The starting design is a 67-residue minibinder with three helices, set against a lipocalin-like domain-containing protein from Spirosoma. Helix 1 lies along a methionine-rich helix of the target, the following loop reaches aromatic residues on the target's strands, and helices 2 and 3 rest on neighboring helices and loops.

Target: MVRSFIFITLLTLIGTAFRPAFSPAFDNVTGTWKRTAMTLVEATGKTTDMMALMNQSMPCSKDITYTFLSDGQMKTVVPDACGAMKKTIEDMSTNGHWSMSGQKMTVTTTMKGIPPATYDVSVQGNSMTWVFNFTDNPQAPNPTKAKRMTLVYQRI

Starting design: SAESIVAVMIGFAMIPGNPRALLKAVRMLKKMVENMKPKNGEEAEEKRRALEILSHAEKHFERLARQ

Backbone model:
Amino acid sequence: MVRSFIFITLLTLIGTAFRPAFSPAFDNVTGTWKRTAMTLVEATGKTTDMMALMNQSMPCSKDITYTFLSDGQMKTVVPDACGAMKKTIEDMSTNGHWSMSGQKMTVTTTMKGIPPATYDVSVQGNSMTWVFNFTDNPQAPNPTKAKRMTLVYQRI
Amino acid sequence: SAESIVAVMIGFAMIPGNPRALLKAVRMLKKMVENMKPKNGEEAEEKRRALEILSHAEKHFERLARQ
């Protein structure tokens, strides 16, 4: 019967259409990551490798992991090699909450009076890139008048 | 170097969630820079600029932490 065939076809298509229940950007951000690059773009357009600078004074920082949980929680795990700084660095994420709207990430805090931070986020395979534009975040201290910070994370 | 200590502070501040923890970190890093002994004028200027940046960040996080 033509009616019965049409109904079976429509149910199959509806079921297939509903299987991708999540935005690719949201699903791709969750998980555990290491930061592999941090690049400052100065007002002049000159770039600075901030990861290389961090590694000079804190080589353990390359082994810090960042976990973005599906409920919006964030966790930072710091190796013992970071010594006295370990607990302080881990505590930095404790009140933070991440969310996505399209490719814009917003990080908020439960503490009063702190404005949210926004990032342009893209994920390509196991690599995630955050762009922090200072013009989008006028509340952020910017004593050197930098244009943006670009961060790269690798999934682990 | 004093410049590398500023980079550490900036790297930790890129995901803000707890200004009390950030303030504690900035104070620890500022003390590290204060205790540096520059060998020449270039290192002395680097230390001076680093302390300016760290002091600005300290004042900022002090205001946030008092909320």

Nothing here is measured: all structures and effects on binding are a model's predictions. Each mutant is built from and compared with the incumbent, the best design so far. Target residues are labelled as such, and all others belong to the binder.

## Mutant 1: A7E+L64S

Q: A7 in helix 1 sits against target L53 and M54, and L64 in helix 3 against target I114. What does A7E+L64S do?

A: Predicted binding is greatly reduced, and the binder cannot be placed reliably. Both changes put polar groups against greasy side chains, which probably costs water contacts without supplying new partners.

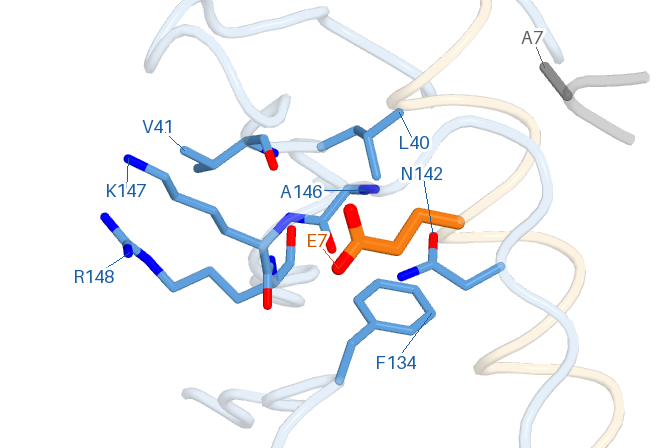
A7E, overlaid on the starting pose, with the old side chain gray, the new one orange and target residues, including L40, F134 and N142, blue. In every panel, a dashed line is a polar contact in that particular model; only those that persist from model to model count as bonds in the text.

## Mutant 2: A21I+L64T

Q: A21 in helix 2 touches target D91 and M92, while L64 meets target I114. How does A21I+L64T fare?

A: It is predicted to destabilize the complex severely, leaving no trustworthy pose. Isoleucine may crowd the alanine's space, and threonine may be too short and polar to replace leucine.

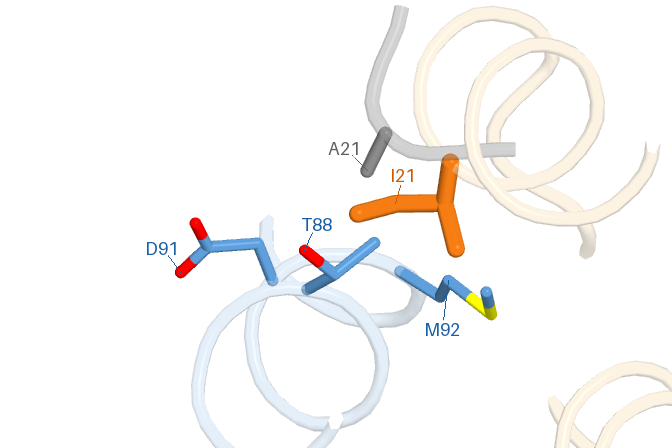
A21I, overlaid on the starting pose, with target T88, D91 and M92.

## Mutant 3: I5V+M14Y

Q: I5 in helix 1 touches target S57. M14 in the loop lies against target F132, M149 and L151, its backbone hydrogen-bonded to target Y119. What follows from I5V+M14Y?

A: The pair is computed to be strongly unfavorable. V5 only grazes target S57. Y14 keeps target F132 and M149 but lacks the backbone bond, and N18 loses hydrogen bonds to target D91 and T94. The loop may sit less well, though neither change can be singled out.

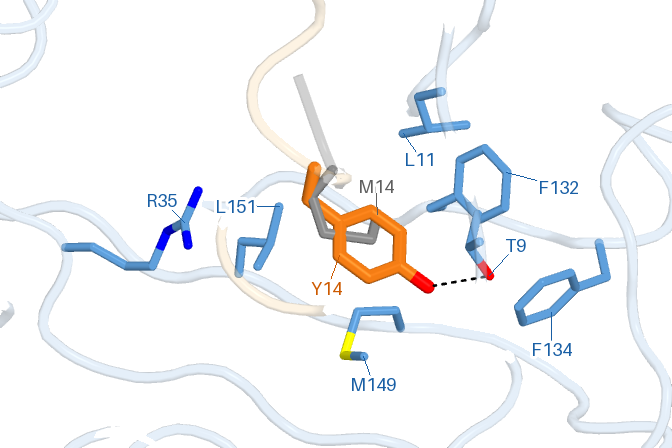
M14Y with target F132, F134, M149 and L151.

## Mutant 4: F12E+G17S

Q: F12 in helix 1 nestles among target M58, I89 and M92. The backbone of loop residue G17 hydrogen-bonds to target M92 and T109. What about F12E+G17S?

A: Predicted binding is sharply reduced, with no dependable pose. Burying a charge among hydrophobic residues is a likely cost, and serine may also restrict the loop's shape.

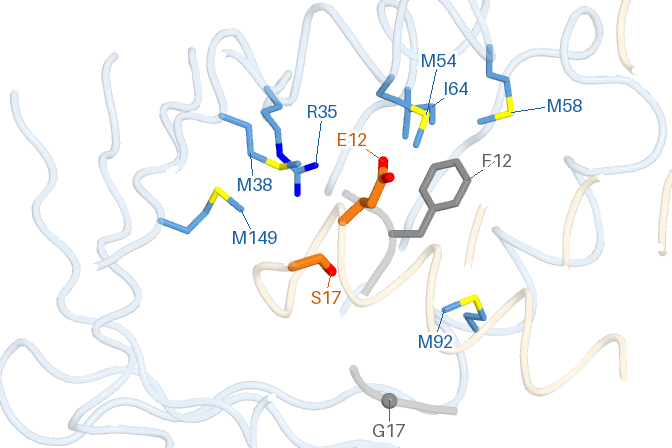
F12E+G17S with target R35, M54, M58, I64 and M92.

## Mutant 5: I10Y+A25L

Q: I10 in helix 1 contacts target M50, while A25 in helix 2 scarcely reaches target M85, T88 and M92. What does I10Y+A25L do?

A: Predicted binding is improved, and both changes pass into the new incumbent. Y10 keeps target M50 and adds target F134 and M149, while L25 settles against target M85 and M92. Larger side chains plausibly fill spare hydrophobic space, though their shares of the gain are unknown.

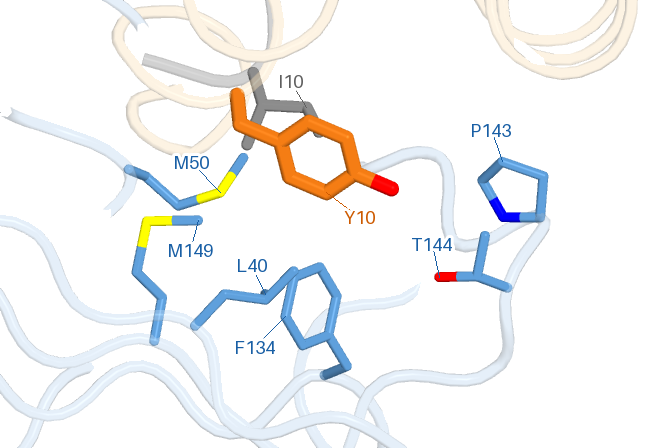
I10Y with target L40, M50, F134 and M149.

## Mutant 6: V8L+H60Y

Q: V8 in helix 1 rests on target M54 and M58. H60 in helix 3 lies along target Q139, A140 and P141, hydrogen-bonding to the backbone of the first. How does V8L+H60Y compare?

A: It is predicted to weaken binding. L8 adds target S57, and Y60 keeps the hydrogen bond but loses target A140. Y10 and M14 both leave target F134, so the extra bulk may shift the binder.

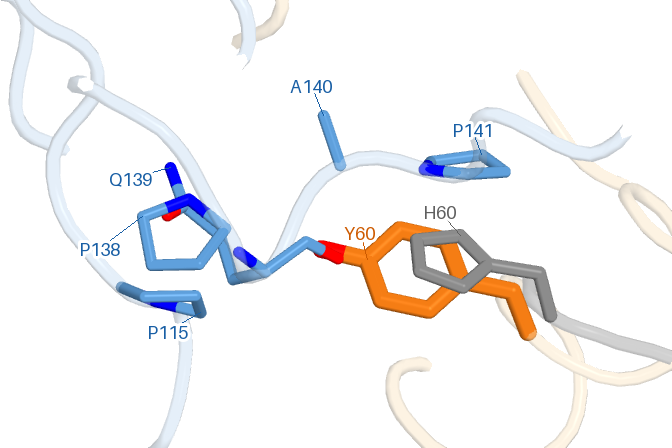
H60Y with target Q139, A140 and P141.

## Mutant 7: A13R+F61Y

Q: A13 in the loop and F61 in helix 3 both touch target P141. What happens with A13R+F61Y?

A: Predicted binding is essentially unchanged, and the incumbent stays. Both keep that contact, and R13 hydrogen-bonds to the backbone of target P141. Losses elsewhere, including contact with target F134, may offset the new bond.

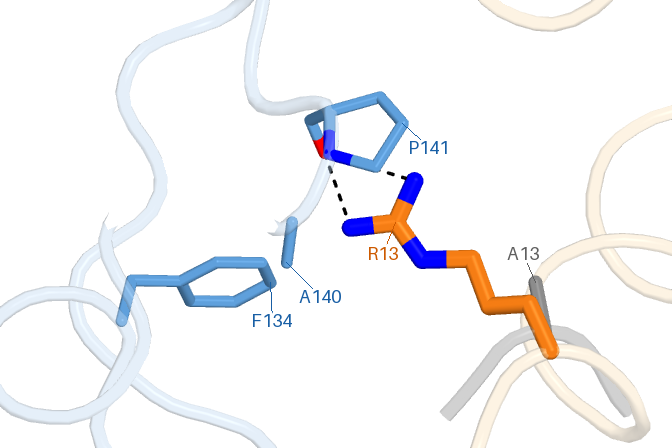
A13R with target F134, A140 and P141.

## Mutant 8: S1E+Y10F

Q: S1, at the chain's tip, brushes target Q56, and Y10 lies against target M50, F134 and M149. What is the effect of S1E+Y10F?

A: It is computed to be unfavorable. E1 only skims target Q56 and S57, F10 keeps the same partners, and G17 loses its bond to target T109. The tyrosine hydroxyl or the new charge may matter, but the contacts give no clear explanation.

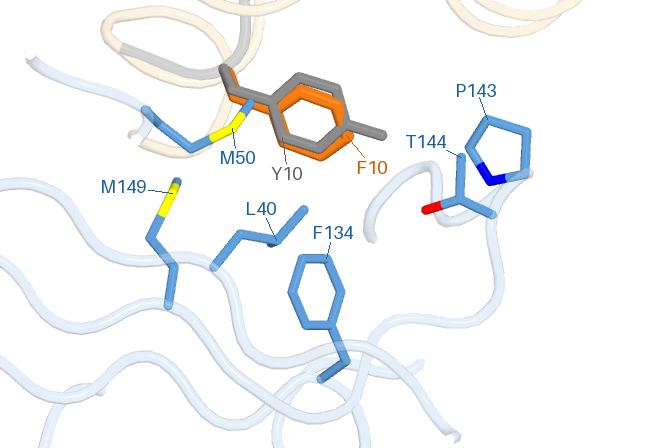
Y10F with target M50, F134, T144 and M149.

## Mutant 9: L25Y+H56I

Q: L25 meets target M85 and M92, and H56 in helix 3 meets target P143. How does L25Y+H56I fare?

A: Predicted binding is reduced. Y25 adds target T88 and I89 and I56 keeps target P143, but F12 leaves target M92 and A21 leaves target D91. The tyrosine may gain its contacts by displacing its neighbors.

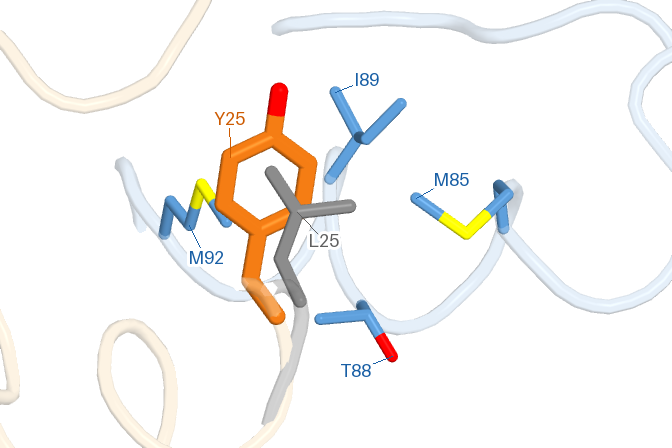
L25Y with target M85, T88, I89 and M92.

## Mutant 10: S4M+L22Y

Q: S4 in helix 1 sits by target L53 and Q56, and L22 in helix 2 by target M92. What does S4M+L22Y do?

A: It is predicted to weaken binding greatly. Both keep their partners, and M4 adds contact and a backbone hydrogen bond with target S57, while G17 loses its bond to target T109. Crowding is possible, but the contacts do not explain so large a drop.

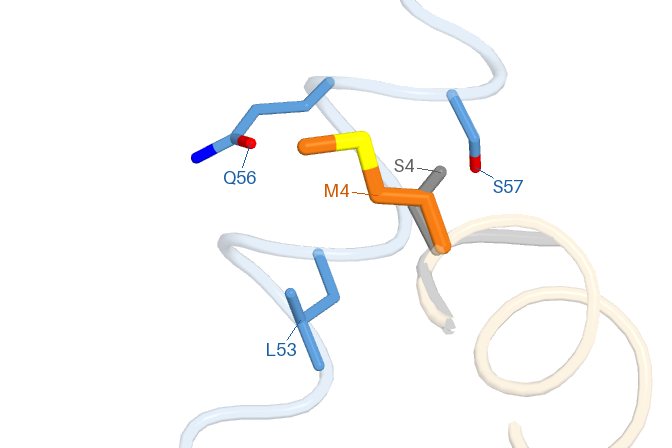
S4M with target L53, Q56 and S57.

## Mutant 11: F61Y+A65V

Q: In helix 3, F61 touches target P141 and A65 has no lasting target contact. What comes of F61Y+A65V?

A: The pair is computed to be about neutral and is not kept. Y61 still meets target P141, and V65 stays clear of the interface. Either aromatic ring seems able to cover this proline.

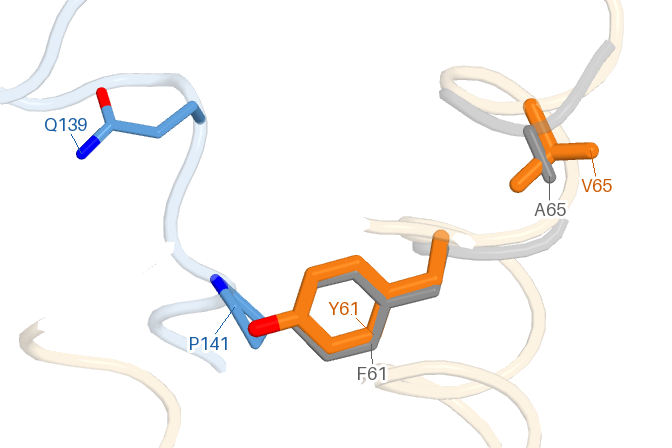
F61Y+A65V with target Q139 and P141.

## Mutant 12: F12I+L29A

Q: In the incumbent, F12 contacts target M54, I64, I89 and M92, while L29 in helix 2 grazes target M85. What about F12I+L29A?

A: Predicted binding is greatly reduced. I12 touches target M58, I89 and M92 but misses target M54 and I64, and A29 makes no steady contact. Isoleucine probably lacks the ring's reach, and trimming L29 may also loosen the binder's fold.

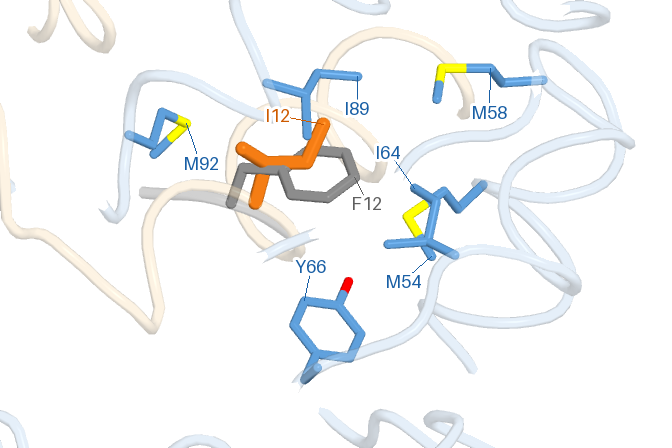
F12I with target M54, M58, I64, I89 and M92.

## Mutant 13: V8L+G11W

Q: V8 rests on target M54 and M58, and the backbone of G11, a helical turn further on, hydrogen-bonds to target R35. How does V8L+G11W compare?

A: It is predicted to destabilize the complex. L8 adds target S57, and W11 keeps the bond while spreading over target R35, M38, M51, M54 and S61. However, A7 and F12 lose target M54, suggesting that the added bulk disturbs the seating of helix 1.

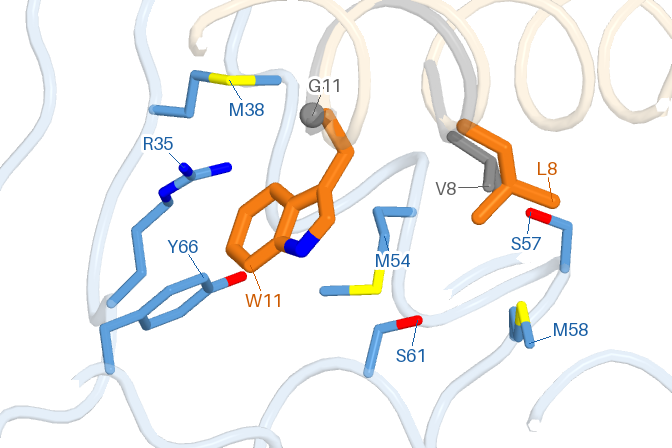
V8L+G11W with target R35, M38, M54, S57 and M58.

## Mutant 14: A7V+R20W

Q: A7 sits against target L53 and M54, while R20 in helix 2 hardly reaches target M111. What does A7V+R20W do?

A: It is computed to be highly unfavorable, and no reliable pose emerges. Together with A7E, this suggests that position 7 has little room, although a second change accompanies it each time.

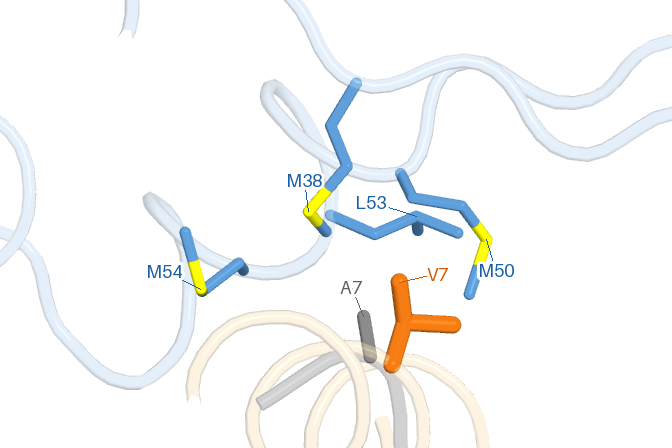
A7V, overlaid on the incumbent's pose, with target M38, M50, L53 and M54.

## Mutant 15: E3M+L64I

Q: E3 in helix 1 contacts target L53, and L64 contacts target I114 and Q139. What follows from E3M+L64I?

A: The incumbent stays, as predicted binding is about unchanged. M3 only brushes target L53, and I64 keeps target I114 but not target Q139. Unlike serine or threonine, isoleucine probably preserves enough hydrophobic surface at position 64.

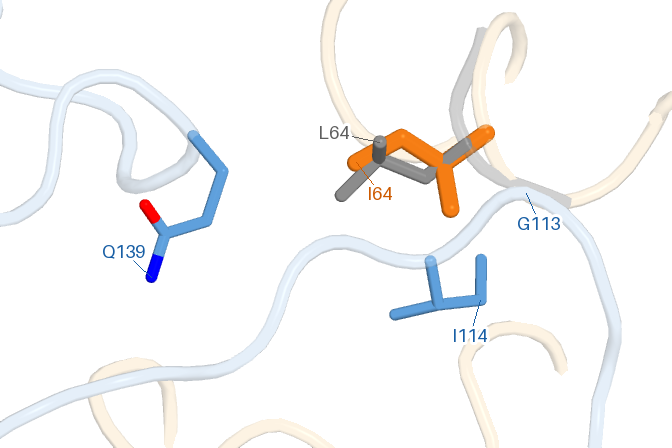
L64I with target G113, I114 and Q139.

## Mutant 16: Y10F+N18F

Q: Y10 lies against target M50, F134 and M149. Loop residue N18 touches target M92, and their backbones share a hydrogen bond. How does Y10F+N18F fare?

A: It is predicted to weaken binding severely, leaving the pose uncertain. The drop exceeds that of S1E+Y10F, hinting that a large hydrophobic ring poorly replaces asparagine where the loop enters helix 2.

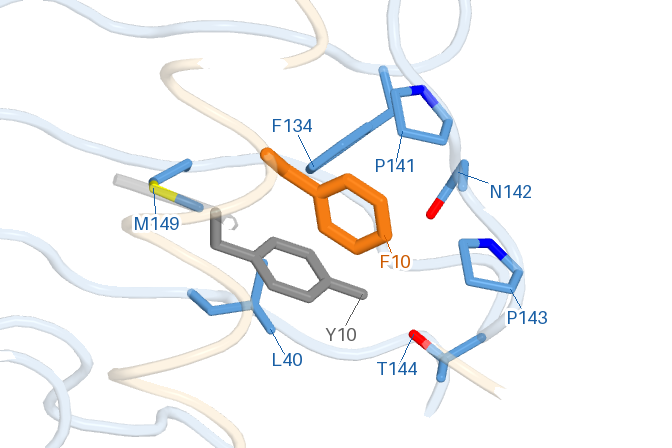
Y10F, overlaid on the incumbent's pose, with target L40, F134, T144 and M149.

## Mutant 17: S4R+K24R

Q: S4 sits by target L53 and Q56, and K24 in helix 2 leans on target T88. What happens with S4R+K24R?

A: Predicted binding is reduced, even though R24 forms a salt bridge with target D91 and the backbone of R4 hydrogen-bonds to target S57. L64 loses target Q139. The new polar contacts may not repay the cost of ordering and partly dehydrating long, charged side chains.

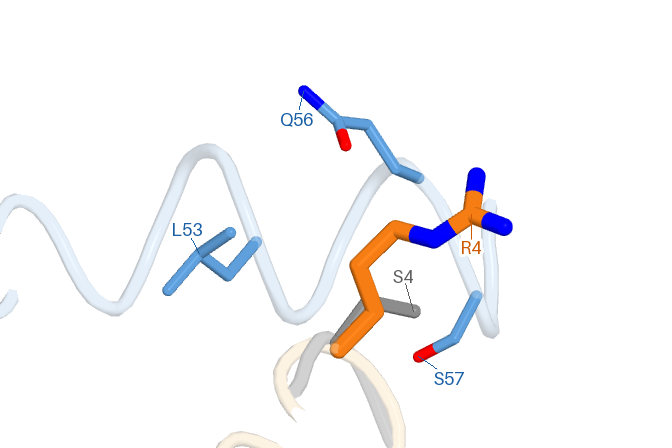
S4R with target L53, Q56 and S57.

## Mutant 18: Y10G+M28F

Q: Y10 meets target M50, F134 and M149, and M28 in helix 2 meets target A84 and M85. What is the effect of Y10G+M28F?

A: The pair is predicted to destabilize the complex greatly. G10 scarcely reaches target M149, and F28 keeps only target M85. Removing the tyrosine ring probably leaves a gap, and glycine also tends to loosen helices.

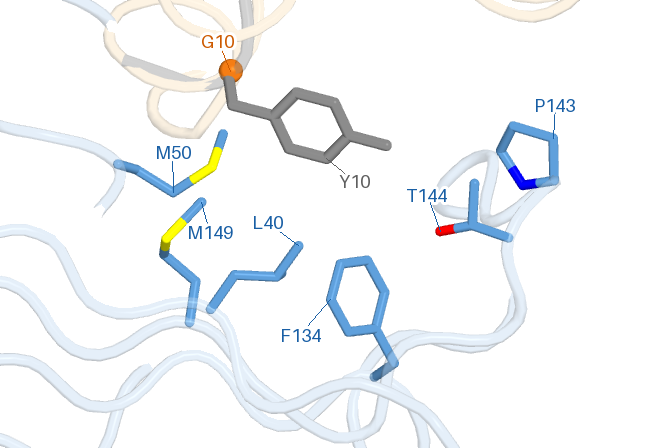
Y10G with target L40, M50, F134 and M149.

## Mutant 19: E3R+M14Y

Q: E3 contacts target L53. M14 lies against target F132 and F134, its backbone hydrogen-bonded to target Y119. What does E3R+M14Y do?

A: It is predicted to strengthen binding and becomes the incumbent. R3 still touches target L53. Y14 keeps the methionine's interactions, adds target A140, P141 and M149, and hydrogen-bonds to the backbone of target P141, plausibly bridging the target's strands and loop. Yet M14Y is also part of mutant 3, where predicted binding falls sharply. The difference could lie with I5V, E3R or the presence of Y10 and L25.

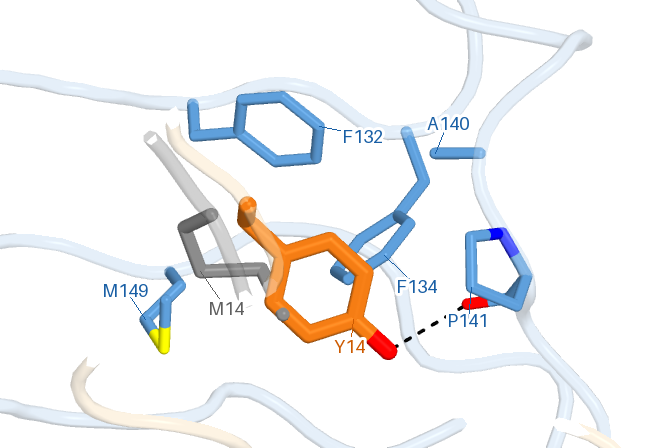
M14Y with target F132, F134, A140, P141 and M149.

## The design and its target

The best design of the series carries E3R+I10Y+M14Y+A25L. Its predicted binding is greatly improved over the start, and its interface is modelled with confidence.

Final design: SARSIVAVMYGFAYIPGNPRALLKLVRMLKKMVENMKPKNGEEAEEKRRALEILSHAEKHFERLARQ

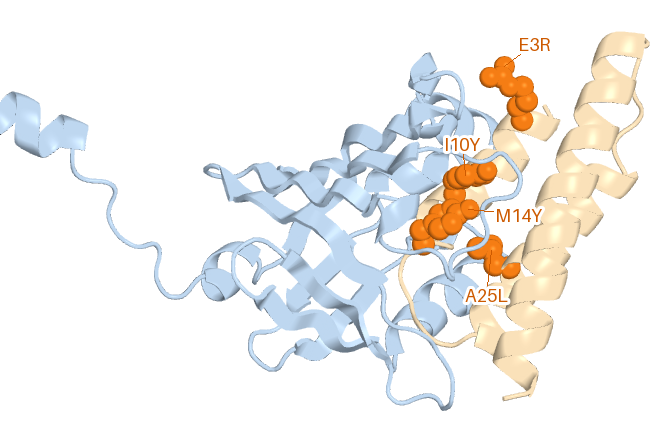
The whole final complex, with the target pale blue, the binder pale orange and the side chains of E3R+I10Y+M14Y+A25L as orange spheres.

The predictions favor an aromatic center: Y10 against target L40, M50 and M149, F12 against target I64, I89 and M92, and, in this combination, Y14 between target F132, F134 and P141. Backbone hydrogen bonds join G11, Y14 and N18 to target R35, Y119 and M92, respectively.

Around that center they favor small residues at positions 4, 7, 11 and 21, valine at 8, leucine at 25, and leucine or isoleucine at 64. Positions 3, 13, 61 and 65 appear more tolerant. Because the changes come in pairs, each of these preferences is an inference.

The predictions argue against charged or small polar groups at the hydrophobic contacts of positions 7, 12 and 64, against removing the rings at 10 and 12, and against added bulk where the helices already sit close. Extra contacts alone are not enough: this target appears to favor side chains that fill spare hydrophobic space while leaving the rest of the binder well seated.